# Changing an antibody Fv against Ignicoccus UPF0235 protein EYM_04550

Target, UPF0235 protein EYM_04550 (possibly a single domain of it): MEELVKVCVKPNSAKSEVVGWEGDCLVVRVDAPPERGKANKELIKLLKKYFKAKDIEIVKGATSKVKLIRVVK

Starting Fv: VH: QVQLQQSGAEVKKPGESLKISCEASGYDFTDFYIGWVRQMPGKGLEWMGIIYLGNSDTRYSPPFQGQVTITADRSITTAYLEWSSLKASDTAMYYCARQNKRSYSRDYNPWGQGTLVTVSS VL: DIQMTQSPDSLAVSLGERATINCESSQTLLYSEFDIYFLAWYQQKPGQPPKLLISWADLRRSGVPDRFSGSGSGTSFTLTISSLQAEDVAVYYCQQTYSLPRTFGQGTRLEIK

The predicted pose of the binder on its target:
């Protein structure tokens, strides 16, 4: 099963967690610095656990707080 | 896996009523829409309308407004397509398809296997 | 309402050759925040329901062979099969997912030459 979702990231948070859906966006807190690569790696790890996914890919918005994500379960 | 199971083929006469079903099972997301698509023999796909299973909010394509009724029973995750009085021109294959409410692509995946409706005098 | 027009209505292509199917919308399908287009492609083989191939005009869905690709911008979109295989014989449909009501193109029948 493959889904395409919108994720809204809040970097530099006290802990990494999935907050929940706000409208059409899944809100996620990440405790990594805004430096790219690190925040994105932490986000992917968190989303894999949340969705119980085989693969998570950032399709659009790699450098943005708002991202389009491919979820493969 | 998410699956859509449609009710079996129907052979009807003009003027009869009919209600066909599309039951969803095996899904990981709790909210989705069911769309209905008509395909007349040898013809293309025609979008008929869509229903949100969460509150039965419904939208029709203009040619189908007032011609069919789309309903849902959330408790069994099932959508229905209903005619009060069938016409011979209603002879077609009818597909249901899922749009995940949380999906940002807004496309249909998966599709049901189709229900063939034959209306003849 | 957004009209979707495909061309050609049918085409025949030799095995291993490139097949190109065009789809045009009566208005833009652009969602400018992400530079994505709300345009899907489906394949329908005889006796089967449609199968989703491409989302957002150019994003190949999981399990779809690499020979399928989508492109386009504004109102003009293309589905390309880079090396036609026998199992690709089907009718192909574009669908706009920009607004309600949803609309399909009329379909393009692809055959082996």
């Amino acid at each position: 099963m493959e889904e395409l979702v919108k994720v809204c990231v809040k970097p530099n948070s006290a802990k990494s967690e999935v907050v929940g859906w706000e409208g059409d966006c899944l809100v996620v807190r990440v405790d990594a610095p805004p430096e790219r690569g690190k925040a994105n790696k932490e986000l992917i790890k968190l989303l894999k656990k949340y969705f119980k996914a085989k693969d998570i890919e950032i399709v659009k918005g790699a450098t943005s707080k708002v991202k389009l994500i491919r979820v493969v379960k | 896996q998410v699956q859509l199971q449609q009710s079996g083929a129907e052979v009807k006469k003009p003027g009869e009523s009919l209600k066909i079903s599309c039951e969803a099972s095996g899904y990981d997301f709790t909210d989705f829409y069911i769309g209905w698509v008509r395909q007349m023999p040898g013809k293309g796909l025609e979008w008929m309308g869509i229903i949100y299973l969460g509150n039965s909010d419904t939208r029709y394509s203009p040619p189908f407004q007032g011609q069919v009724t789309i309903t849902a029973d959330r408790s069994i995750t099932t959508a229905y397509l209903e005619w009060s009085s069938l016409k011979a021109s209603d002879t077609a294959m009818y597909y249901c398809a899922r749009q995940n409410k949380r999906s940002y692509s807004r496309d249909y995946n998966p599709w049901g296997q189709g229900t063939l409706v034959t209306v003849s005098s | 309402d957004i009209q979707m027009t495909q061309s050609p209505d049918s085409l025949a292509v030799s095995l291993g050759e490139r097949a190109t199917i065009n789809c045009e919308s009566s208005q833009t399908l652009l969602y400018s925040e992400f530079d994505i287009y709300f345009l899907a492609w489906y394949q329908q083989k005889p006796g089967q329901p449609p199968k989703l191939l491409i989302s957002w005009a150019d994003l190949r869905r999981s399990g779809v062979p690499d020979r399928f690709s989508g492109s386009g911008s504004g109102t003009s979109f293309t589905l390309t099969i880079s090396s036609l295989q026998a199992e690709d014989v089907a009718v192909y449909y574009c669908q706009q997912t920009y607004s309600l009501p949803r609309t399909f193109g009329q379909g393009t029948r692809l055959e082996i030459k």

The site centers on the target's N-terminal strand, Met1 to Lys6, and the strand residues from Val66 to Arg70, with Trp21, Asp24, Val59 and Lys60 nearby. It mixes aliphatic and charged side chains. The Fv meets it mainly through CDR-H3, CDR-L1 and CDR-L2. Numbering runs sequentially along each chain, without an antibody scheme.

All structures and binding effects here are model predictions, and experiments might show otherwise. Each mutant is built on the baseline, the best design so far, and compared with it.

## 1. Heavy-chain R98L and R102Y

Both changes lie in CDR-H3. Arg98 forms a salt bridge with target Glu3, while Arg102 rests against target Trp21 and hydrogen-bonds to the Gly23 backbone.

The mutant is predicted to stabilize the complex and becomes the baseline. Leu98 has no lasting target contact, and Tyr102 keeps only Trp21. An aromatic ring may suit the tryptophan well enough to offset the lost polar bonds, but neither change is tested alone.

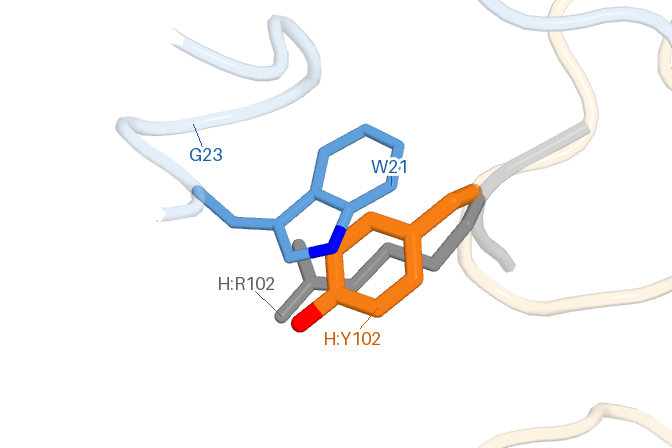
Heavy-chain R102Y beside target Trp21 and Gly23, with the old side chain gray, the new one orange and target residues blue. Each close-up shows one of several predicted models, with close polar atoms joined by dashes; the text follows the consensus of the predictions, so the two can differ.

## 2. Heavy-chain Q99I and Y104F

In CDR-H3, Gln99 makes no steady contact with the target. Tyr104 pairs backbone to backbone with target Leu4 and lies against Val5, Lys6, Asp24 and Leu68.

Predicted binding is essentially unchanged, so the baseline stays. Ile99 also makes no steady contact, and Phe104 keeps everything except Asp24. The tyrosine hydroxyl looks dispensable, although the two changes could be canceling each other.

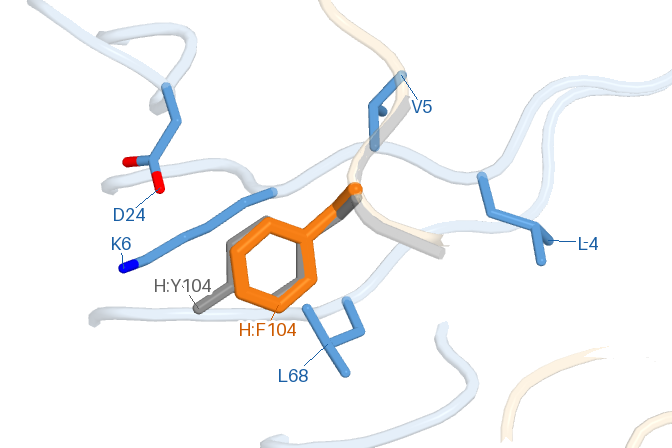
Heavy-chain Y104F among target Leu4, Val5, Lys6, Asp24 and Leu68.

## 3. Light-chain I36L and L59I

Ile36 in CDR-L1 touches target Lys60 and Leu68. Leu59 in CDR-L2 touches target Leu4 and Val59.

The result is a large predicted loss, and the mutant is dropped. Leu36 loses Leu68, and Ile59 trades Val59 for Lys60. Heavy-chain Tyr104 also loses its backbone bond to target Leu4, and new polar contacts elsewhere do not compensate. These swaps only move a branch point, which suggests that this hydrophobic patch is sensitive to shape.

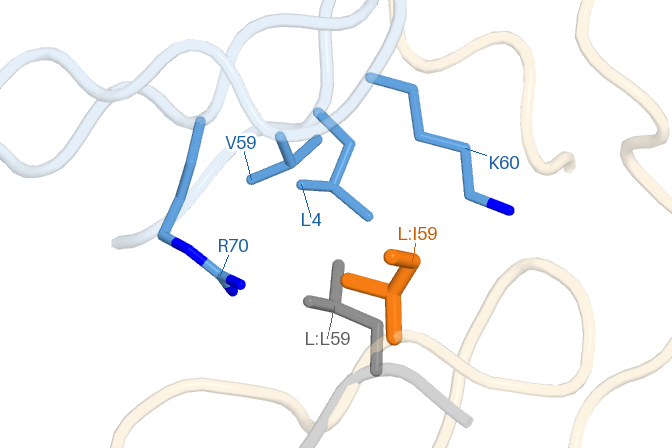
Light-chain L59I with target Leu4, Val59, Lys60 and Arg70.

## 4. Heavy-chain Y104F and light-chain S62I

Heavy-chain Tyr104 sits along target Leu4 to Lys6, touching Asp24 and Leu68. Ser62 in CDR-L2 contacts target Glu2 and hydrogen-bonds to it through its own backbone.

This pair gives a predicted gain and is carried forward. Phe104 retains all the tyrosine's contacts. Ile62 keeps the Glu2 bond and extends to target Arg70 and Val72, while light-chain Tyr31 and Arg60 gain hydrogen bonds to target Lys6 and Arg70. The added nonpolar coverage from Ile62 is a plausible cause, though it is not isolated.

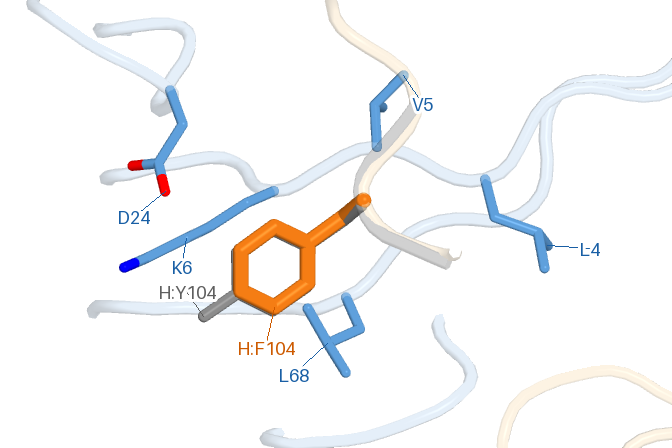
Heavy-chain Y104F next to target Leu4, Val5, Lys6, Asp24 and Leu68.

## 5. Heavy-chain Y27I and Y102L

Tyr27 in CDR-H1 lies against target Met1, and Tyr102 against target Trp21.

Replacing both rings is predicted to destabilize the complex, so the baseline holds. Ile27 has no steady contact, while Leu102 still reaches Trp21. Nearby, heavy-chain Asp28 loses its salt bridge to target Lys73, and Phe29 leaves target Glu3 and Phe51. Either a looser CDR-H1 or poorer coverage of the tryptophan could be responsible.

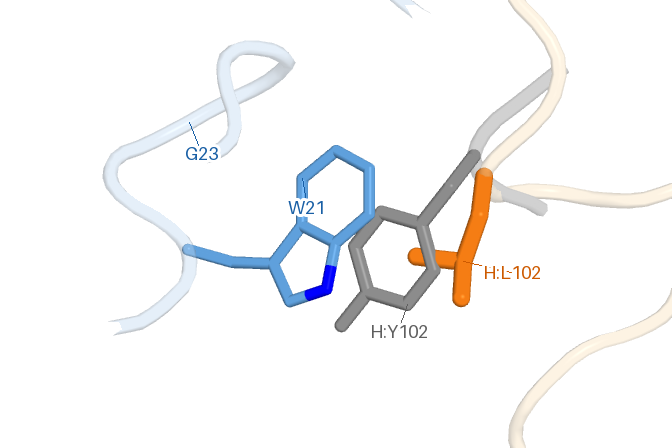
Heavy-chain Y102L near target Trp21 and Gly23.

## 6. Light-chain F34M

Phe34 in CDR-L1 covers target Lys60, Val66, Lys67 and Leu68.

Methionine brings a predicted gain, and this mutant is the new baseline. Met34 touches the same residues, and heavy-chain Asp28 and Phe29 lose contacts, so the contacts alone do not explain the result. A flexible side chain may fit between the aliphatic groups and lysine stems better than a rigid ring.

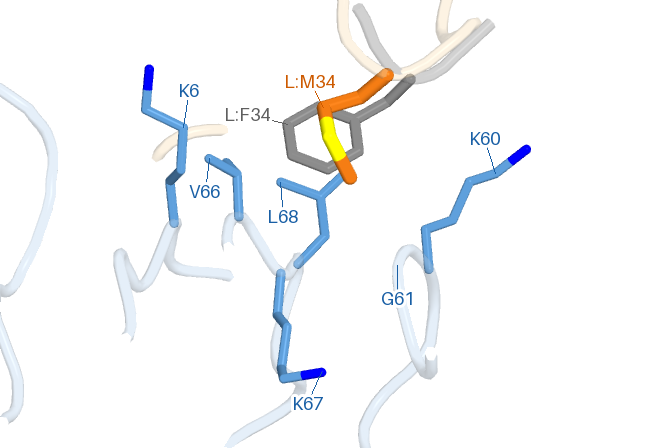
Light-chain F34M with target Lys60, Val66, Lys67 and Leu68.

## 7. Heavy-chain L98R and N100G

Leu98 has no regular partner on the target, and Asn100 leans on target Glu3.

The mutant shows a predicted loss and is set aside. Arg98 restores the Glu3 salt bridge, but Gly100 hardly reaches that residue, and heavy-chain Phe104 loses its backbone bond to target Leu4. Glycine may loosen CDR-H3, or arginine may shift it. In either case, the recovered salt bridge is not enough.

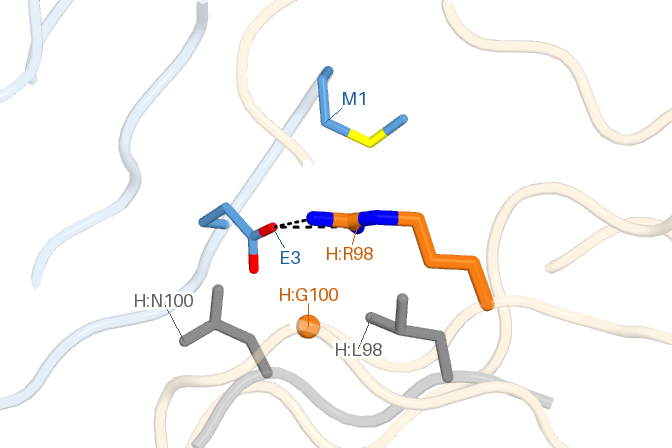
Heavy-chain L98R and N100G near target Met1 and Glu3.

## 8. Light-chain Y31N

Tyr31 in CDR-L1 hydrogen-bonds to target Lys6.

The change is predicted to be about neutral and is not kept. Asn31 has no steady contact, but light-chain Glu33 forms a salt bridge with Lys6. The tyrosine's bond appears to be either minor or easily replaced.

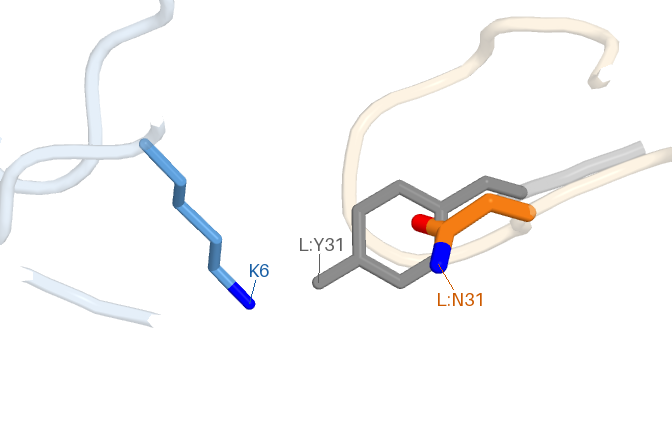
Light-chain Y31N near target Lys6.

## 9. Light-chain W56Y and I62E

In CDR-L2, Trp56 covers target Leu4 and Leu68. Ile62 contacts target Glu2, Arg70 and Val72.

Together these changes are predicted to destabilize the complex strongly, and the baseline stands. Tyr56 reaches both leucines, though with a smaller ring. Glu62 keeps the backbone bond to Glu2 but loses Arg70 and Val72, and puts a negative charge beside Glu2. Repulsion and reduced hydrophobic coverage probably contribute, in unknown shares.

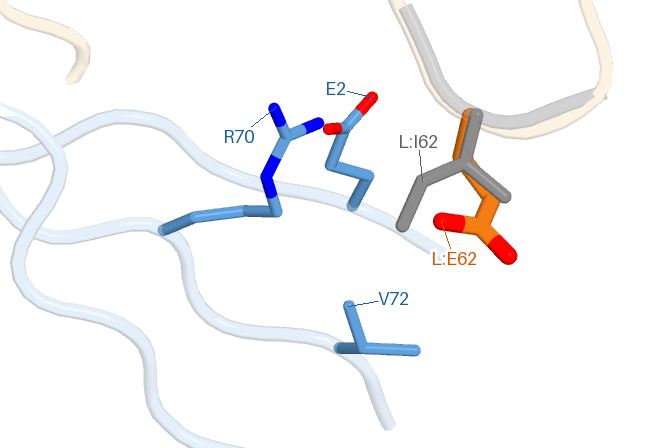
Light-chain I62E with target Glu2, Arg70 and Val72.

## 10. Heavy-chain Y27F and light-chain R60S

Heavy-chain Tyr27 touches target Met1 and now hydrogen-bonds to Glu3. Arg60 in CDR-L2 bonds to target Arg70 through its own backbone.

There is no clear predicted gain or loss, and neither change is adopted. Phe27 loses both contacts, suggesting that they contribute little. Ser60 keeps the Arg70 bond, which does not require a particular side chain.

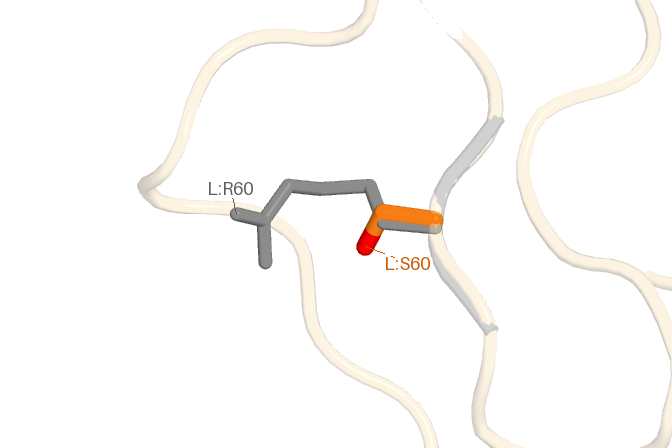
Light-chain R60S, with no target residue close enough to draw.

## 11. Heavy-chain F104L and light-chain I36V

Heavy-chain Phe104 bonds to the target Leu4 backbone and contacts Val5, Lys6, Asp24 and Leu68. Light-chain Ile36 touches target Lys60 and Leu68.

A large predicted loss follows, leaving the baseline in place. Leu104 keeps the backbone bond but loses Val5, and Val36 no longer reaches Leu68. Both side chains are smaller and probably leave the interface underfilled. As in mutant 3, replacing Ile36 goes with losing its Leu68 contact, though each time another change is present.

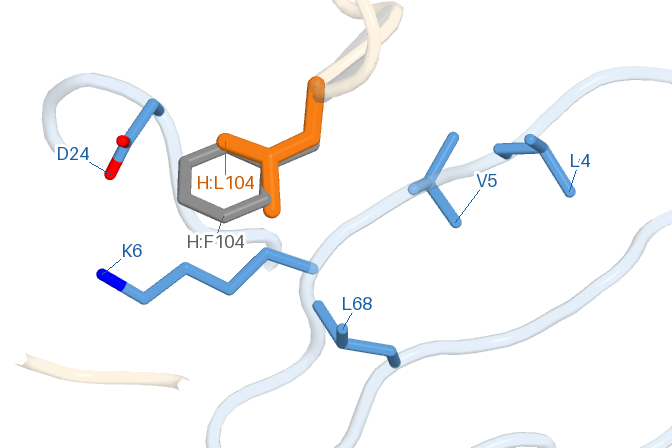
Heavy-chain F104L among target Leu4, Val5, Lys6, Asp24 and Leu68.

## 12. Heavy-chain F104E

This change alone replaces the ring lying between target Val5, Lys6, Asp24 and Leu68.

Glutamate is predicted to destabilize the complex severely and is discarded. Glu104 retains the backbone bond to Leu4, but loses Leu68 and brings its charge close to Asp24. It forms no salt bridge with the neighboring Lys6. The backbone bond is evidently insufficient, and the position seems to need an uncharged ring.

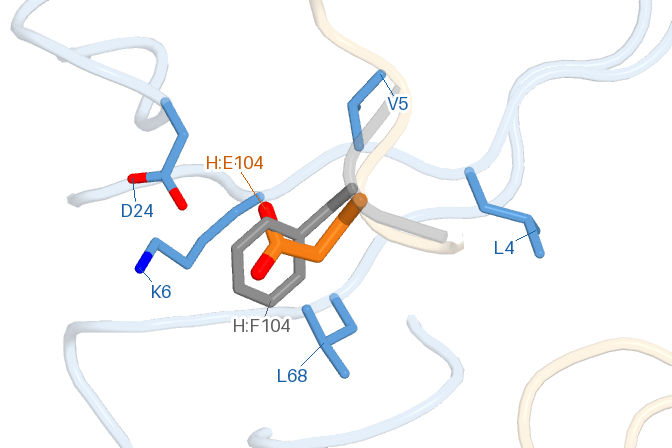
Heavy-chain F104E with target Leu4, Val5, Lys6, Asp24 and Leu68.

## 13. Heavy-chain Y102L and light-chain L59P

Heavy-chain Tyr102 rests on target Trp21. Light-chain Leu59 contacts target Leu4, Val59 and Arg70.

The predicted loss is large, and the mutant goes no further. Leu102 still touches Trp21, whereas Pro59 loses Leu4 and only grazes Val59 and Arg70. Proline removes packing and may distort CDR-L2. That could explain a greater loss than in mutant 5, which also carries Y102L, though the backgrounds differ.

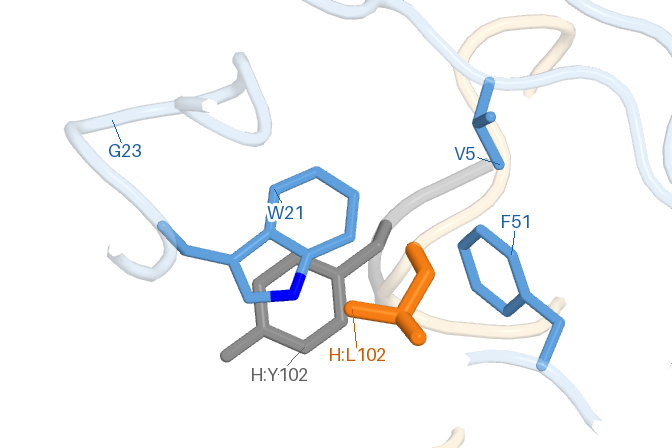
Heavy-chain Y102L with target Val5, Trp21, Gly23 and Phe51.

## 14. Light-chain R60I and R61H

Arg60 makes its backbone bond to target Arg70. Arg61 touches target Glu2 and Leu4, forming both a salt bridge with Glu2 and a hydrogen bond to its backbone.

Predicted stability stays about level, so the baseline is retained. Ile60 preserves the Arg70 bond. His61 loses the salt bridge and Leu4 but still touches and hydrogen-bonds to Glu2. A polar partner may suffice here without a full charge.

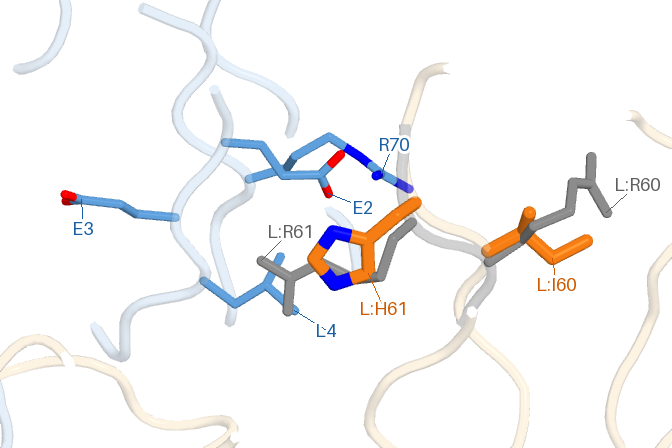
Light-chain R60I and R61H near target Glu2, Glu3, Leu4 and Arg70.

## 15. Heavy-chain Y102F and light-chain M34F

Heavy-chain Tyr102 contacts target Trp21, and light-chain Met34 spans target Lys60, Val66, Lys67 and Leu68.

This combination is predicted to destabilize the complex and is not kept. Both phenylalanines retain those partners, although light-chain Arg60 and Ile62 lose target Arg70. Reversing the change from mutant 6 could account for the result, so the value of the Tyr102 hydroxyl remains open.

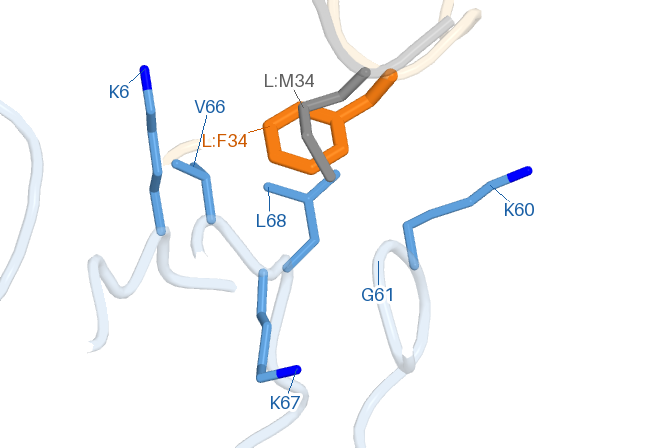
Light-chain M34F with target Lys60, Val66, Lys67 and Leu68.

## 16. Light-chain R60T

Arg60 engages target Arg70 only through its backbone.

Threonine leaves predicted binding much the same, and the baseline stays. Thr60 loses the bond and merely brushes Arg70, while heavy-chain Asp28 regains its salt bridge to target Lys73. Together with the serine and isoleucine mutants, this suggests that position 60 matters little.

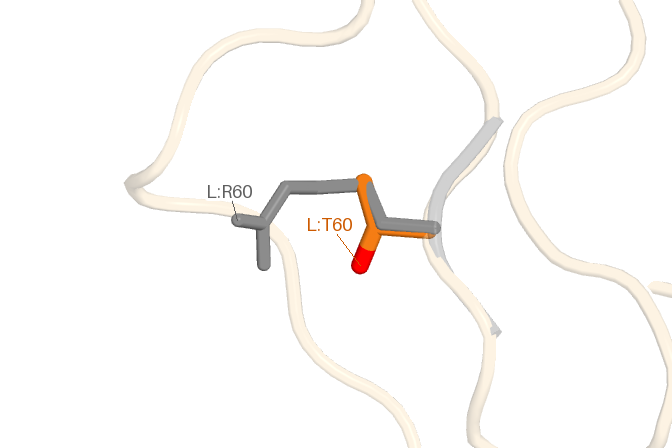
Light-chain R60T, with no target residue near enough to be shown.

## 17. Light-chain Y31R

Tyr31 offers a hydrogen bond to target Lys6.

The predicted effect is negligible, and the change is not adopted. Arg31 gives up the bond and places a positive charge near Lys6, while light-chain Met34 loses target Lys60 and Lys67. The contacts do not explain this tolerance, though two flexible side chains may be able to keep their charges solvated.

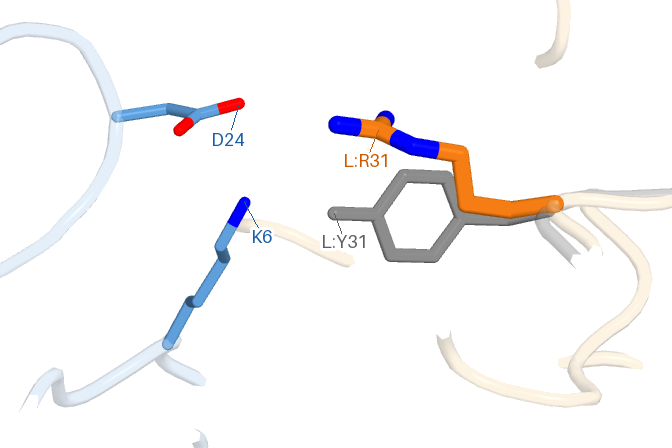
Light-chain Y31R near target Lys6 and Asp24.

## The resulting design

Mutant 6 is the best overall: VH: QVQLQQSGAEVKKPGESLKISCEASGYDFTDFYIGWVRQMPGKGLEWMGIIYLGNSDTRYSPPFQGQVTITADRSITTAYLEWSSLKASDTAMYYCALQNKYSFSRDYNPWGQGTLVTVSS VL: DIQMTQSPDSLAVSLGERATINCESSQTLLYSEMDIYFLAWYQQKPGQPPKLLISWADLRRIGVPDRFSGSGSGTSFTLTISSLQAEDVAVYYCQQTYSLPRTFGQGTRLEIK

It carries heavy-chain R98L, R102Y and Y104F with light-chain F34M and S62I. These amount to a large predicted gain over the start, and the interface is modelled with confidence.

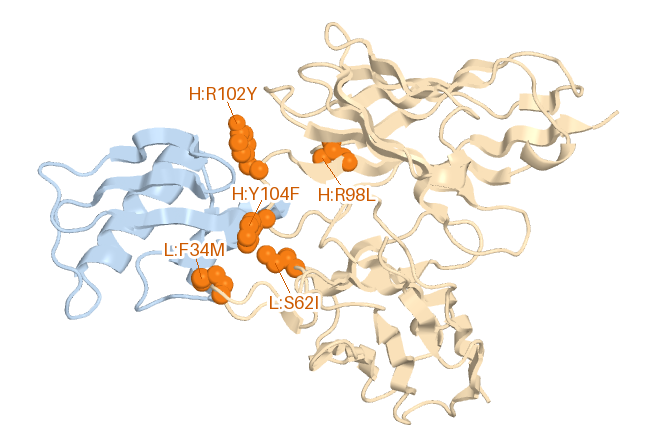
The whole final complex, with the target pale blue, the Fv pale orange and side chains that differ from the start as orange spheres.

## What this target wants

The predictions favor close nonpolar packing around target Leu4 and Leu68. Heavy-chain position 104 does best with an uncharged aromatic ring and its backbone paired to Leu4. Light-chain Ile36, Trp56 and Leu59 complete this patch and are best retained, although each was changed only alongside another residue.

Around that core, the favored residues are flexible methionine at light-chain 34, against target Val66 to Leu68, and isoleucine at light-chain 62, reaching target Arg70 and Val72. On the heavy chain, Tyr102 against target Trp21, Leu98 and Asn100 are favored, again on evidence from paired changes. Light-chain positions 31 and 60 tolerate varied side chains, and 61 appears to accept histidine.

The predictions argue against acidic side chains beside target Asp24 or Glu2, smaller or differently branched residues in the core, and proline at light-chain 59. Salt bridges to target Glu2 and Glu3 appear less valuable than a well-fitted hydrophobic surface.